# Fitting a helical minibinder to a LAGLIDADG homing endonuclease

This site mixes nonpolar side chains on β-strands with arginines and lysines on the same strands and nearby loops. A binder has to cover the greasy surface without burying charges that have no partner. The target is a LAGLIDADG homing endonuclease domain-containing protein from Candidatus Wolfebacteria, possibly just one domain of it. All structures here are computed, and the binding outcomes come from their predicted interfaces rather than from measurement.

Target: MGSHCGKKRKPLTKTQALKIHAKGRASTRYHFVLTREDIRTLVRMIQDGKGRFIEKQSNRVTRWSVEYCDITWNLVYDKIRHTLITCLPLKKE

Starting design: DLYEVAIAFLREAIKRARSERDFEKLVRAMSIFDEMYYLYEDLESRGASRSELRRLVRRYYRRMRRVIGFDASKIFSEYLQ

Folding the sequences together gives this model.
């Protein structure tokens, strides 16, 4: 099943986490994995101005902070491809 | 820590990127980094030795370097020693 922030996500086995990892990020500390649907939502939030801008790394790549599923995500966004280069989870507070 | 390594690596790789192919390689390299980071945290939480952790980082760094085509060993130095 896809990811919905309103539902508690079950812990993943190491094998499951590794299989999903190619599209996002898993953390044993936060017991969380970003799905393809989660990535699309995060991209939409950046495009809609709902993220907090952190820095411009180039004319093409920017870094953003977004609160999503009780985790603060550091997102590296490519505005030419309209995609995320990576998602870095920050400590949950 | 590995978070700071990721940020430093991203800054260097983005500075070097000249073509769409370079950005494709960067995405692939970050996927490899993310896998390593997950496994590193898992091993660390289970009390893995520094040798085990260094071997993991070295193995993954070699994969990343093959993809990105430049030497980032200084950025990873804390974890490659």
């Amino acid at each position: 099943m896809g990811s919905h922030c309103g539902k508690k996500r079950k812990p993943l086995t190491k094998t499951q986490a590794l299989k999903i990892h190619a599209k996002g990020r898993a953390s044993t500390r936060y017991h969380f994995v970003l799905t393809r649907e989660d990535i699309r939502t995060l991209v939409r939030m950046i495009q809609d101005g709902k993220g907090r801008f952190i820095e411009k790394q180039s004319n093409r790549v920017t870094r953003w902070s977004v609160e999503y599923c009780d985790i603060t995500w550091n997102l590296v966004y490519d505005k030419i491809r309209h995609t995320l280069i990576t998602c870095l989870p920050l400590k949950k507070e | 820590d590995l978070y700071e390594v990721a940020i430093a690596f991203l800054r260097e790789a983005i500075k070097r990127a000249r073509s769409e192919r370079d950005f494709e390689k960067l995405v692939r390299a970050m996927s490899i980094f993310d896998e390593m980071y997950y496994l590193y945290e898992d091993l660390e939480s289970r009390g893995a030795s520094r040798s085990e952790l260094r071997r993991l980082v070295r193995r993954y760094y070699r994969r990343m370097r093959r993809v990105i085509g430049f030497d980032a060993s200084k950025i990873f130095s804390e974890y490659l020693q």

The 81-residue binder meets the target with helices 1 and 2. Mutations are always in the binder, and each mutant is made from the best design so far.

## 1. L10H and R46Y

It seems from the prediction that the L10H/R46Y mutant binds less strongly than the starting design. Leu10, in helix 1, rests against the target's Val76, while Arg46, in helix 2, has no steady partner. A polar ring may suit that valine poorly, but the mutant cannot be placed reliably enough to tell.

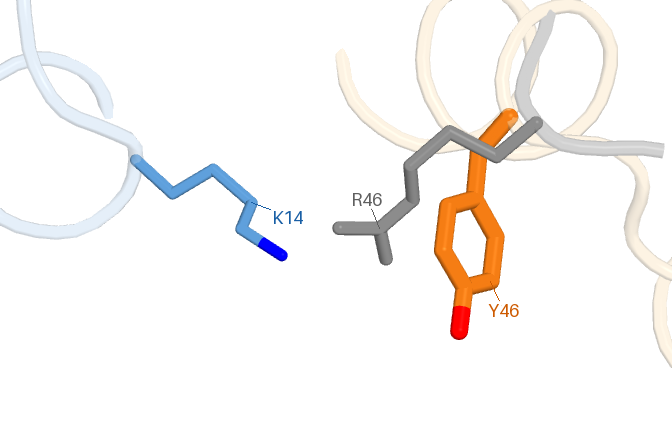
R46Y near the target's Lys14, overlaid on the earlier pose, with the old side chain gray, the new one orange and target residues blue. The close-ups each come from a single predicted structure, whose polar contacts are dashed; the discussion ignores those that don't recur across predictions.

## 2. D1N and I7E

Bottom line on D1N with I7E: improved predicted binding. Ile7, in helix 1, only leans on the target's Arg63, whereas Glu7 forms a salt bridge with it. Loop position 1 has no steady contact either way, so charge pairing is the likelier cause, though it is not tested alone. Both mutations carry forward.

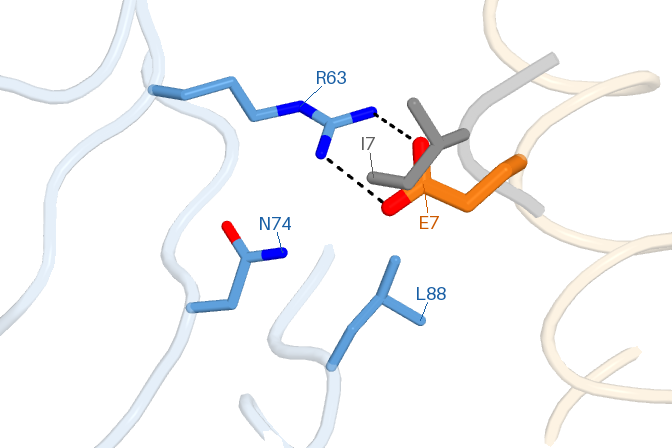
I7E with the target's Arg63, Asn74 and Leu88.

## 3. Y3K, E7D and R11T

What Y3K, E7D and R11T do to predicted binding is weaken it sharply, leaving no trustworthy pose. All three alter polar contacts of helix 1: Tyr3 hydrogen-bonds to the target's Asn74, Glu7 pairs with its Arg63, and Arg11 with its Glu55. Aspartate keeps the charge but has less reach, threonine drops the charge, and lysine brings a cation to an already basic surface.

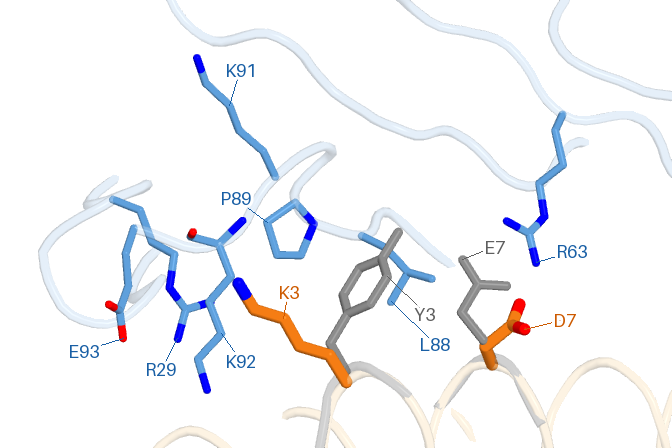
E7D and Y3K overlaid on the earlier pose, with target residues including Arg63, Leu88 and Lys91.

## 4. L10M and Y37E

Assessed for binding, the L10M/Y37E mutant is predicted to hold the target far less strongly than the best design so far. Leu10 now touches the target's Thr86, and Tyr37, in helix 2, has no steady contact. The mutant's placement is uncertain, and these contacts do not explain so large a loss.

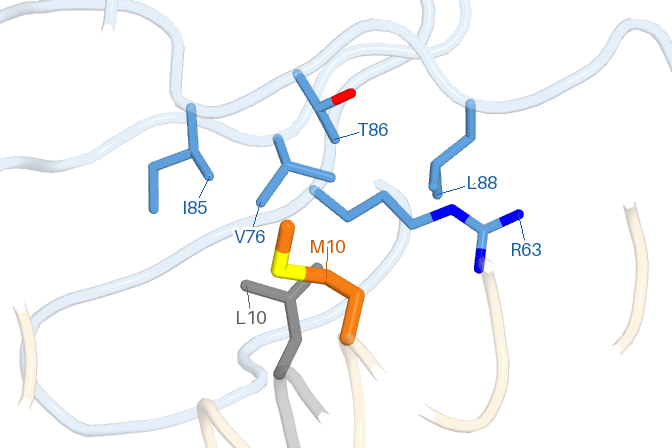
L10M with the target's Val76, Thr86 and Leu88.

## 5. L26F, D34S and D42E

Predicted outcome of L26F, D34S and D42E, all in helix 2: a more stable complex. Leu26 lies against the target's Ile85, while Phe26 just grazes Thr86. Ser34 gives up the aspartate's hydrogen bond to Thr86 and brushes the target's Cys87 and Pro89. Position 42 has no steady partner before or after.

These light contacts hardly explain the gain. The pose shifts, however, bringing the binder's Leu10 onto the target's Gln57 and Val76 and its Ile14 onto Gln57, so the benefit may lie in overall seating. All three mutations carry forward.

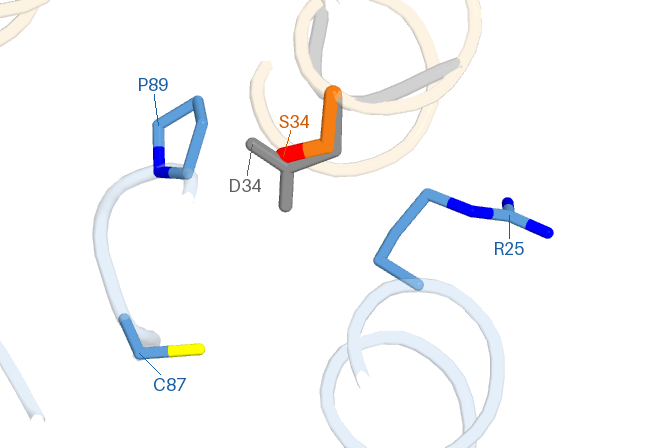
D34S with the target's Arg25, Cys87 and Pro89, the old binder overlaid on the new pose.

## 6. Y3N and E35W

Here's the takeaway for Y3N with E35W: predicted binding deteriorates badly, and no reliable pose emerges. Besides bonding to the target's Asn74, Tyr3 covers its Leu88 and Lys91, a span that asparagine probably cannot match. In helix 2, Glu35 lies against the target's Arg25, where tryptophan adds bulk and removes a complementary charge.

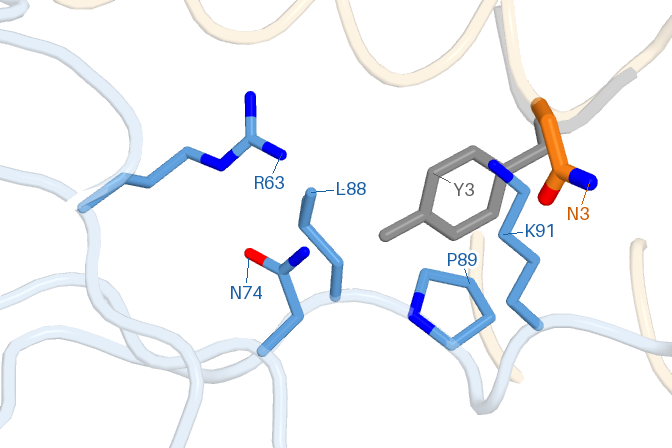
Y3N overlaid on the earlier pose, with the target's Asn74, Leu88 and Lys91.

## 7. E7N, I14L and E20V

The E7N/I14L/E20V mutant seems, in the model, to bind far less strongly, with no clear placement. It removes Glu7, which pairs with the target's Arg63, and Glu20 of helix 2, which bridges the target's Arg60 and Arg81. Unpaired arginines are a plausible cause, although leucine also changes the shape that Ile14 presents to the target's Gln57 and Val61.

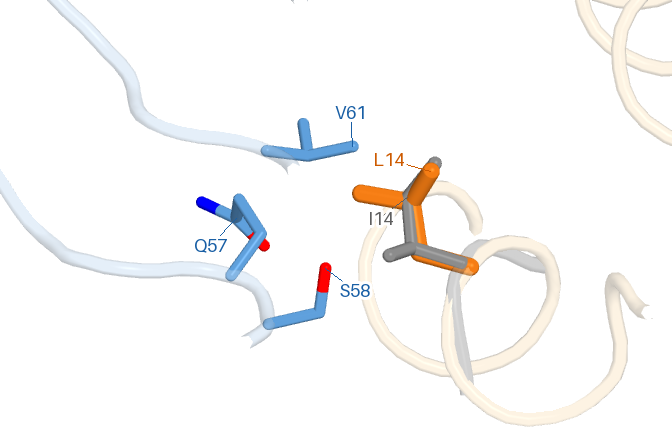
I14L overlaid on the earlier pose, with the target's Gln57, Ser58 and Val61.

## 8. F23E, F26N and Y37V

Bottom line on F23E, F26N and Y37V: much poorer predicted binding and an unresolved pose. Helix 2 loses the rings of Phe23, which covers the target's Arg60, Val61 and Ile85, of Phe26, which skims Thr86, and of Tyr37, now against Pro89. Glutamate could in principle pair with Arg60, but burying it beside valine and isoleucine is probably costly.

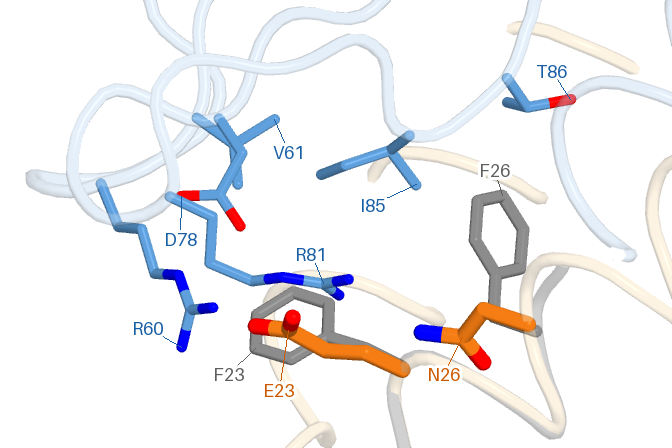
F23E and F26N overlaid on the earlier pose, with the target's Arg60, Val61, Ile85 and Thr86.

## 9. E20Q and S34I

What E20Q and S34I do to computed binding is weaken it greatly, and the binder finds no dependable position. Glutamine resembles Glu20 in shape but cannot form its salt bridges to the target's Arg60 and Arg81. Isoleucine may also crowd the target's Cys87 and Pro89, which Ser34 only brushes.

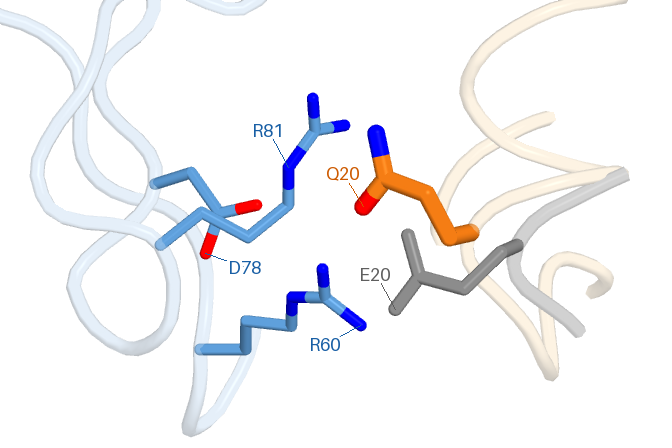
E20Q overlaid on the earlier pose, with the target's Arg60, Asp78 and Arg81.

## 10. L10S and S31D

When L10S and S31D are assessed together, the mutant is predicted to bind more strongly than the best design so far. Leu10 sits among the target's Gln57, Arg63, Val76 and Leu88. Ser10 trades this packing for hydrogen bonding to Gln57, including a backbone interaction. In helix 2, Ser31 has no steady partner, and Asp31 just reaches the target's Ala22.

The binder's Ala6, Glu7 and Arg11 gain contact with the target's Pro89, Leu88 and Glu55, respectively, while Tyr3 leaves Leu88. A smaller residue at 10 may let helix 1 settle closer, though Asp31 could contribute too. Both mutations carry forward.

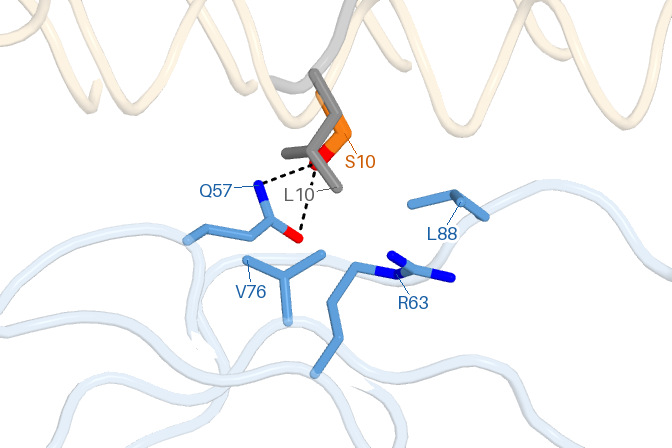
L10S with the target's Gln57, Arg63, Val76 and Leu88.

## 11. A6K, F23G and F33W

Predicted outcome of A6K, F23G and F33W: a strongly destabilized complex of uncertain geometry. Ala6 in helix 1 and Phe33 in helix 2 both touch the target's Pro89, and larger residues may not fit there. Glycine strips away Phe23's cover of the target's Arg60, Val61 and Ile85, and it tends to weaken helices.

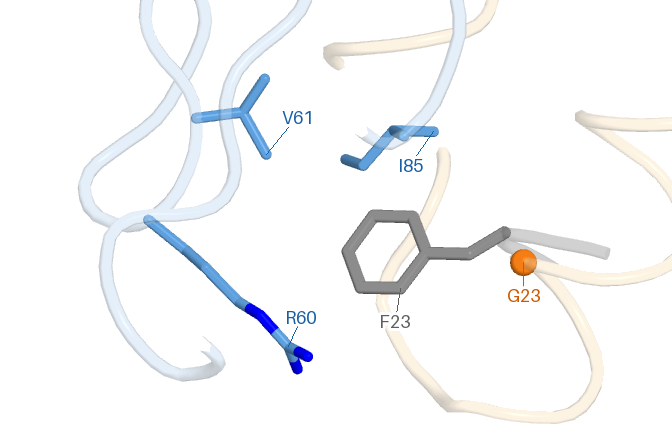
F23G overlaid on the earlier pose, with the target's Arg60, Val61 and Ile85.

## 12. Y3K, V27L and Y38Q

The takeaway for Y3K, V27L and Y38Q is that modelled binding deteriorates steeply, with no settled pose. Tyr38, in helix 2, contacts the target's Ala26, Tyr30 and Pro89 and hydrogen-bonds to its Leu90 backbone. Glutamine can donate a hydrogen bond but lacks the broad ring. Lysine replaces Tyr3 beside the target's Lys91, inviting repulsion, and leucine alters Val27's fit against the target's Ile85.

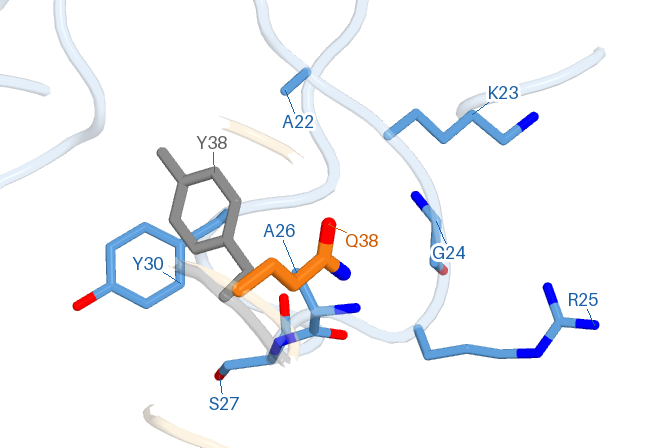
Y38Q overlaid on the earlier pose, with target residues including Ala26 and Tyr30.

## 13. A6V and Y37M

It seems that the A6V/Y37M mutant binds far less strongly in the prediction. Both new residues still touch the target's Pro89, but methionine has no hydroxyl to keep Tyr37's hydrogen bond to the target's Leu90 backbone. The pose shifts, Tyr3 loses its bond to the target's Asn74, and Glu7 no longer rests against Arg63 and Leu88. Valine's bulk, the missing hydroxyl or both may unseat helix 1.

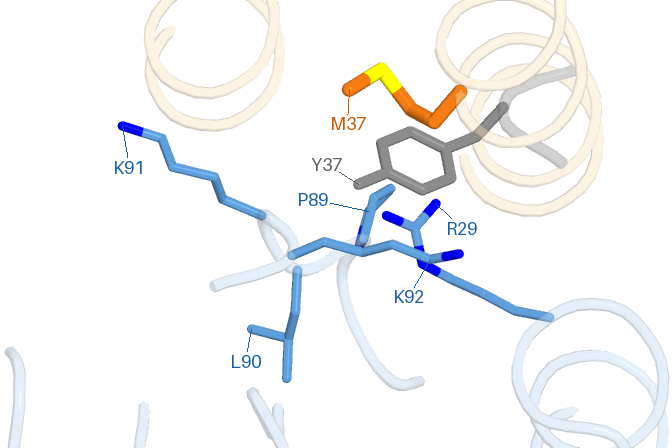
Y37M with the target's Pro89, Leu90 and Lys91.

## 14. F33L and Y38L

Bottom line on F33L with Y38L: far poorer predicted binding. Leu33 loses Phe33's contact with the target's Pro89. Leu38 keeps Pro89 but exchanges the target's Ala26 and Tyr30 for His21 and Gly24, and it forfeits the bond to the Leu90 backbone.

In the shifted pose, the binder's Glu24 gains a salt bridge to the target's Arg81, while Tyr3 loses Asn74 and Phe26 loses Thr86. Hydrophobicity alone appears insufficient to replace this aromatic pair.

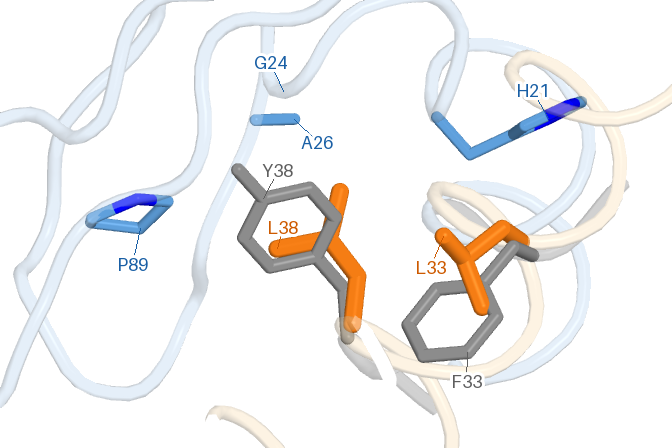
Y38L and F33L with the target's His21, Gly24, Ala26 and Pro89, the old binder overlaid on the new pose.

## 15. S10Y, R11I and M30I

What S10Y, R11I and M30I do to expected binding is weaken it severely, leaving the pose in doubt. Tyrosine is probably too large where Ser10 bonds to the target's Gln57. Isoleucine at 11 cannot pair with the target's Glu55, although it removes a like charge near Arg63. In helix 2, branched isoleucine may fit worse than flexible Met30 over the target's Thr86 and Leu88.

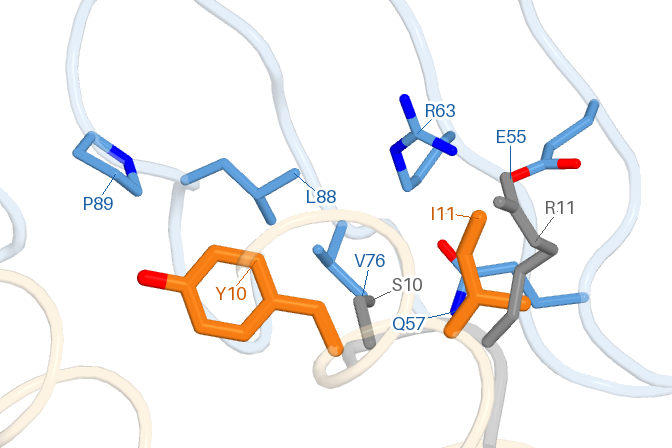
S10Y and R11I overlaid on the earlier pose, with the target's Glu55, Gln57 and Arg63.

## 16. D31N and Y38Q

Assessed against the target, the D31N/Y38Q mutant is predicted to bind far less strongly and has no reliable placement. Asp31 only grazes the target's Ala22, so suspicion falls on losing Tyr38's ring and its bond to the Leu90 backbone. That fits the other mutants at 38, though removing a negative charge near a basic target may also matter.

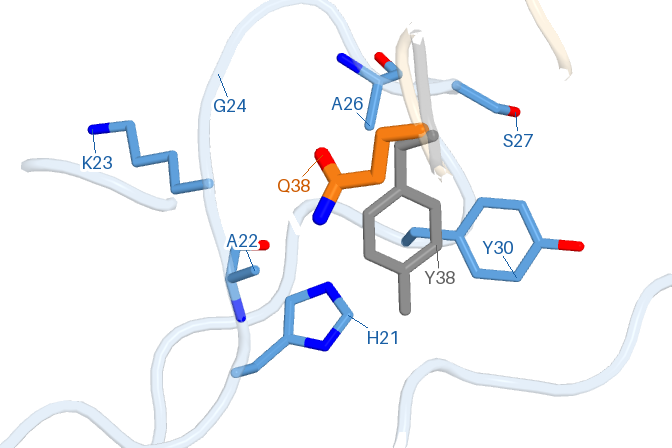
Y38Q overlaid on the earlier pose, with the target's Ala22, Ala26 and Tyr30.

## 17. A6V, S10E and S34R

Computed outcome of A6V, S10E and S34R: a much less stable complex, with no convincing pose. Each enlarges a small residue facing the target, with Ala6 and Ser34 beside Pro89 and Ser10 at Gln57. Crowding is a reasonable inference, and arginine adds positive charge too.

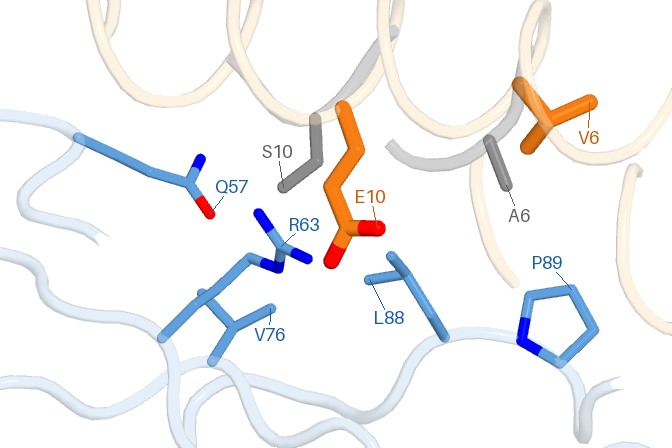
S10E and A6V overlaid on the earlier pose, with the target's Gln57, Arg63 and Pro89.

## 18. R11V, I14L and L39P

Here's the takeaway for R11V, I14L and L39P: predicted binding deteriorates sharply, and the pose is undetermined. Valine removes Arg11's salt bridge to the target's Glu55, and leucine reshapes Ile14's contact with Gln57 and Val61. Leu39 has no steady target partner, but proline could distort helix 2 right beside Tyr38.

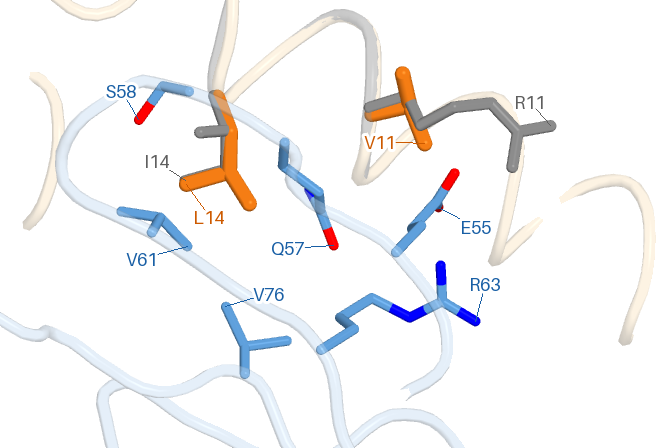
I14L and R11V overlaid on the earlier pose, with the target's Glu55, Gln57 and Val61.

## The final design

The best overall is mutant 10, which combines D1N, I7E, L10S, L26F, S31D, D34S and D42E. It has a confidently modelled interface and is predicted to bind far better than the starting design.

Final sequence: NLYEVAEAFSREAIKRARSERDFEKFVRAMDIFSEMYYLYEELESRGASRSELRRLVRRYYRRMRRVIGFDASKIFSEYLQ

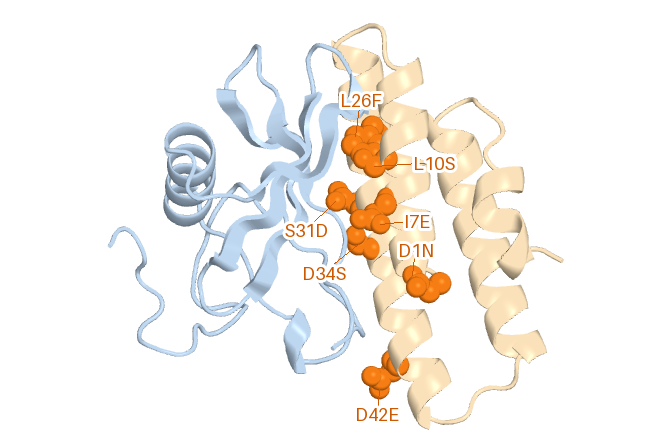
The final complex, with the target pale blue, the binder pale orange and side chains that differ from the start as orange spheres.

## What this target wants

No mutation is tested alone, so these preferences are inferred from combinations. On helix 1, the predictions favor Tyr3 for the target's Asn74, Glu7 for Arg63, a small polar Ser10 for Gln57, Arg11 for Glu55 and Ile14 for Val61.

On helix 2, they favor Glu20 against the target's Arg60 and Arg81, with nonpolar Phe23, Phe26, Val27 and Met30 covering the strand surface around Ile85 and Thr86. The target's Pro89 suits a surround of aromatic Phe33, Tyr37 and Tyr38, with the tyrosines bonding to the Leu90 backbone and positions 6 and 34 kept small. The binder's Glu41 adds a hydrogen bond to the target's Tyr30, but is never varied.

The predictions argue against neutralizing the salt bridges, replacing the interface aromatics with aliphatic or polar residues, enlarging Ala6, Ser10 or Ser34, and putting glycine or proline into helix 2.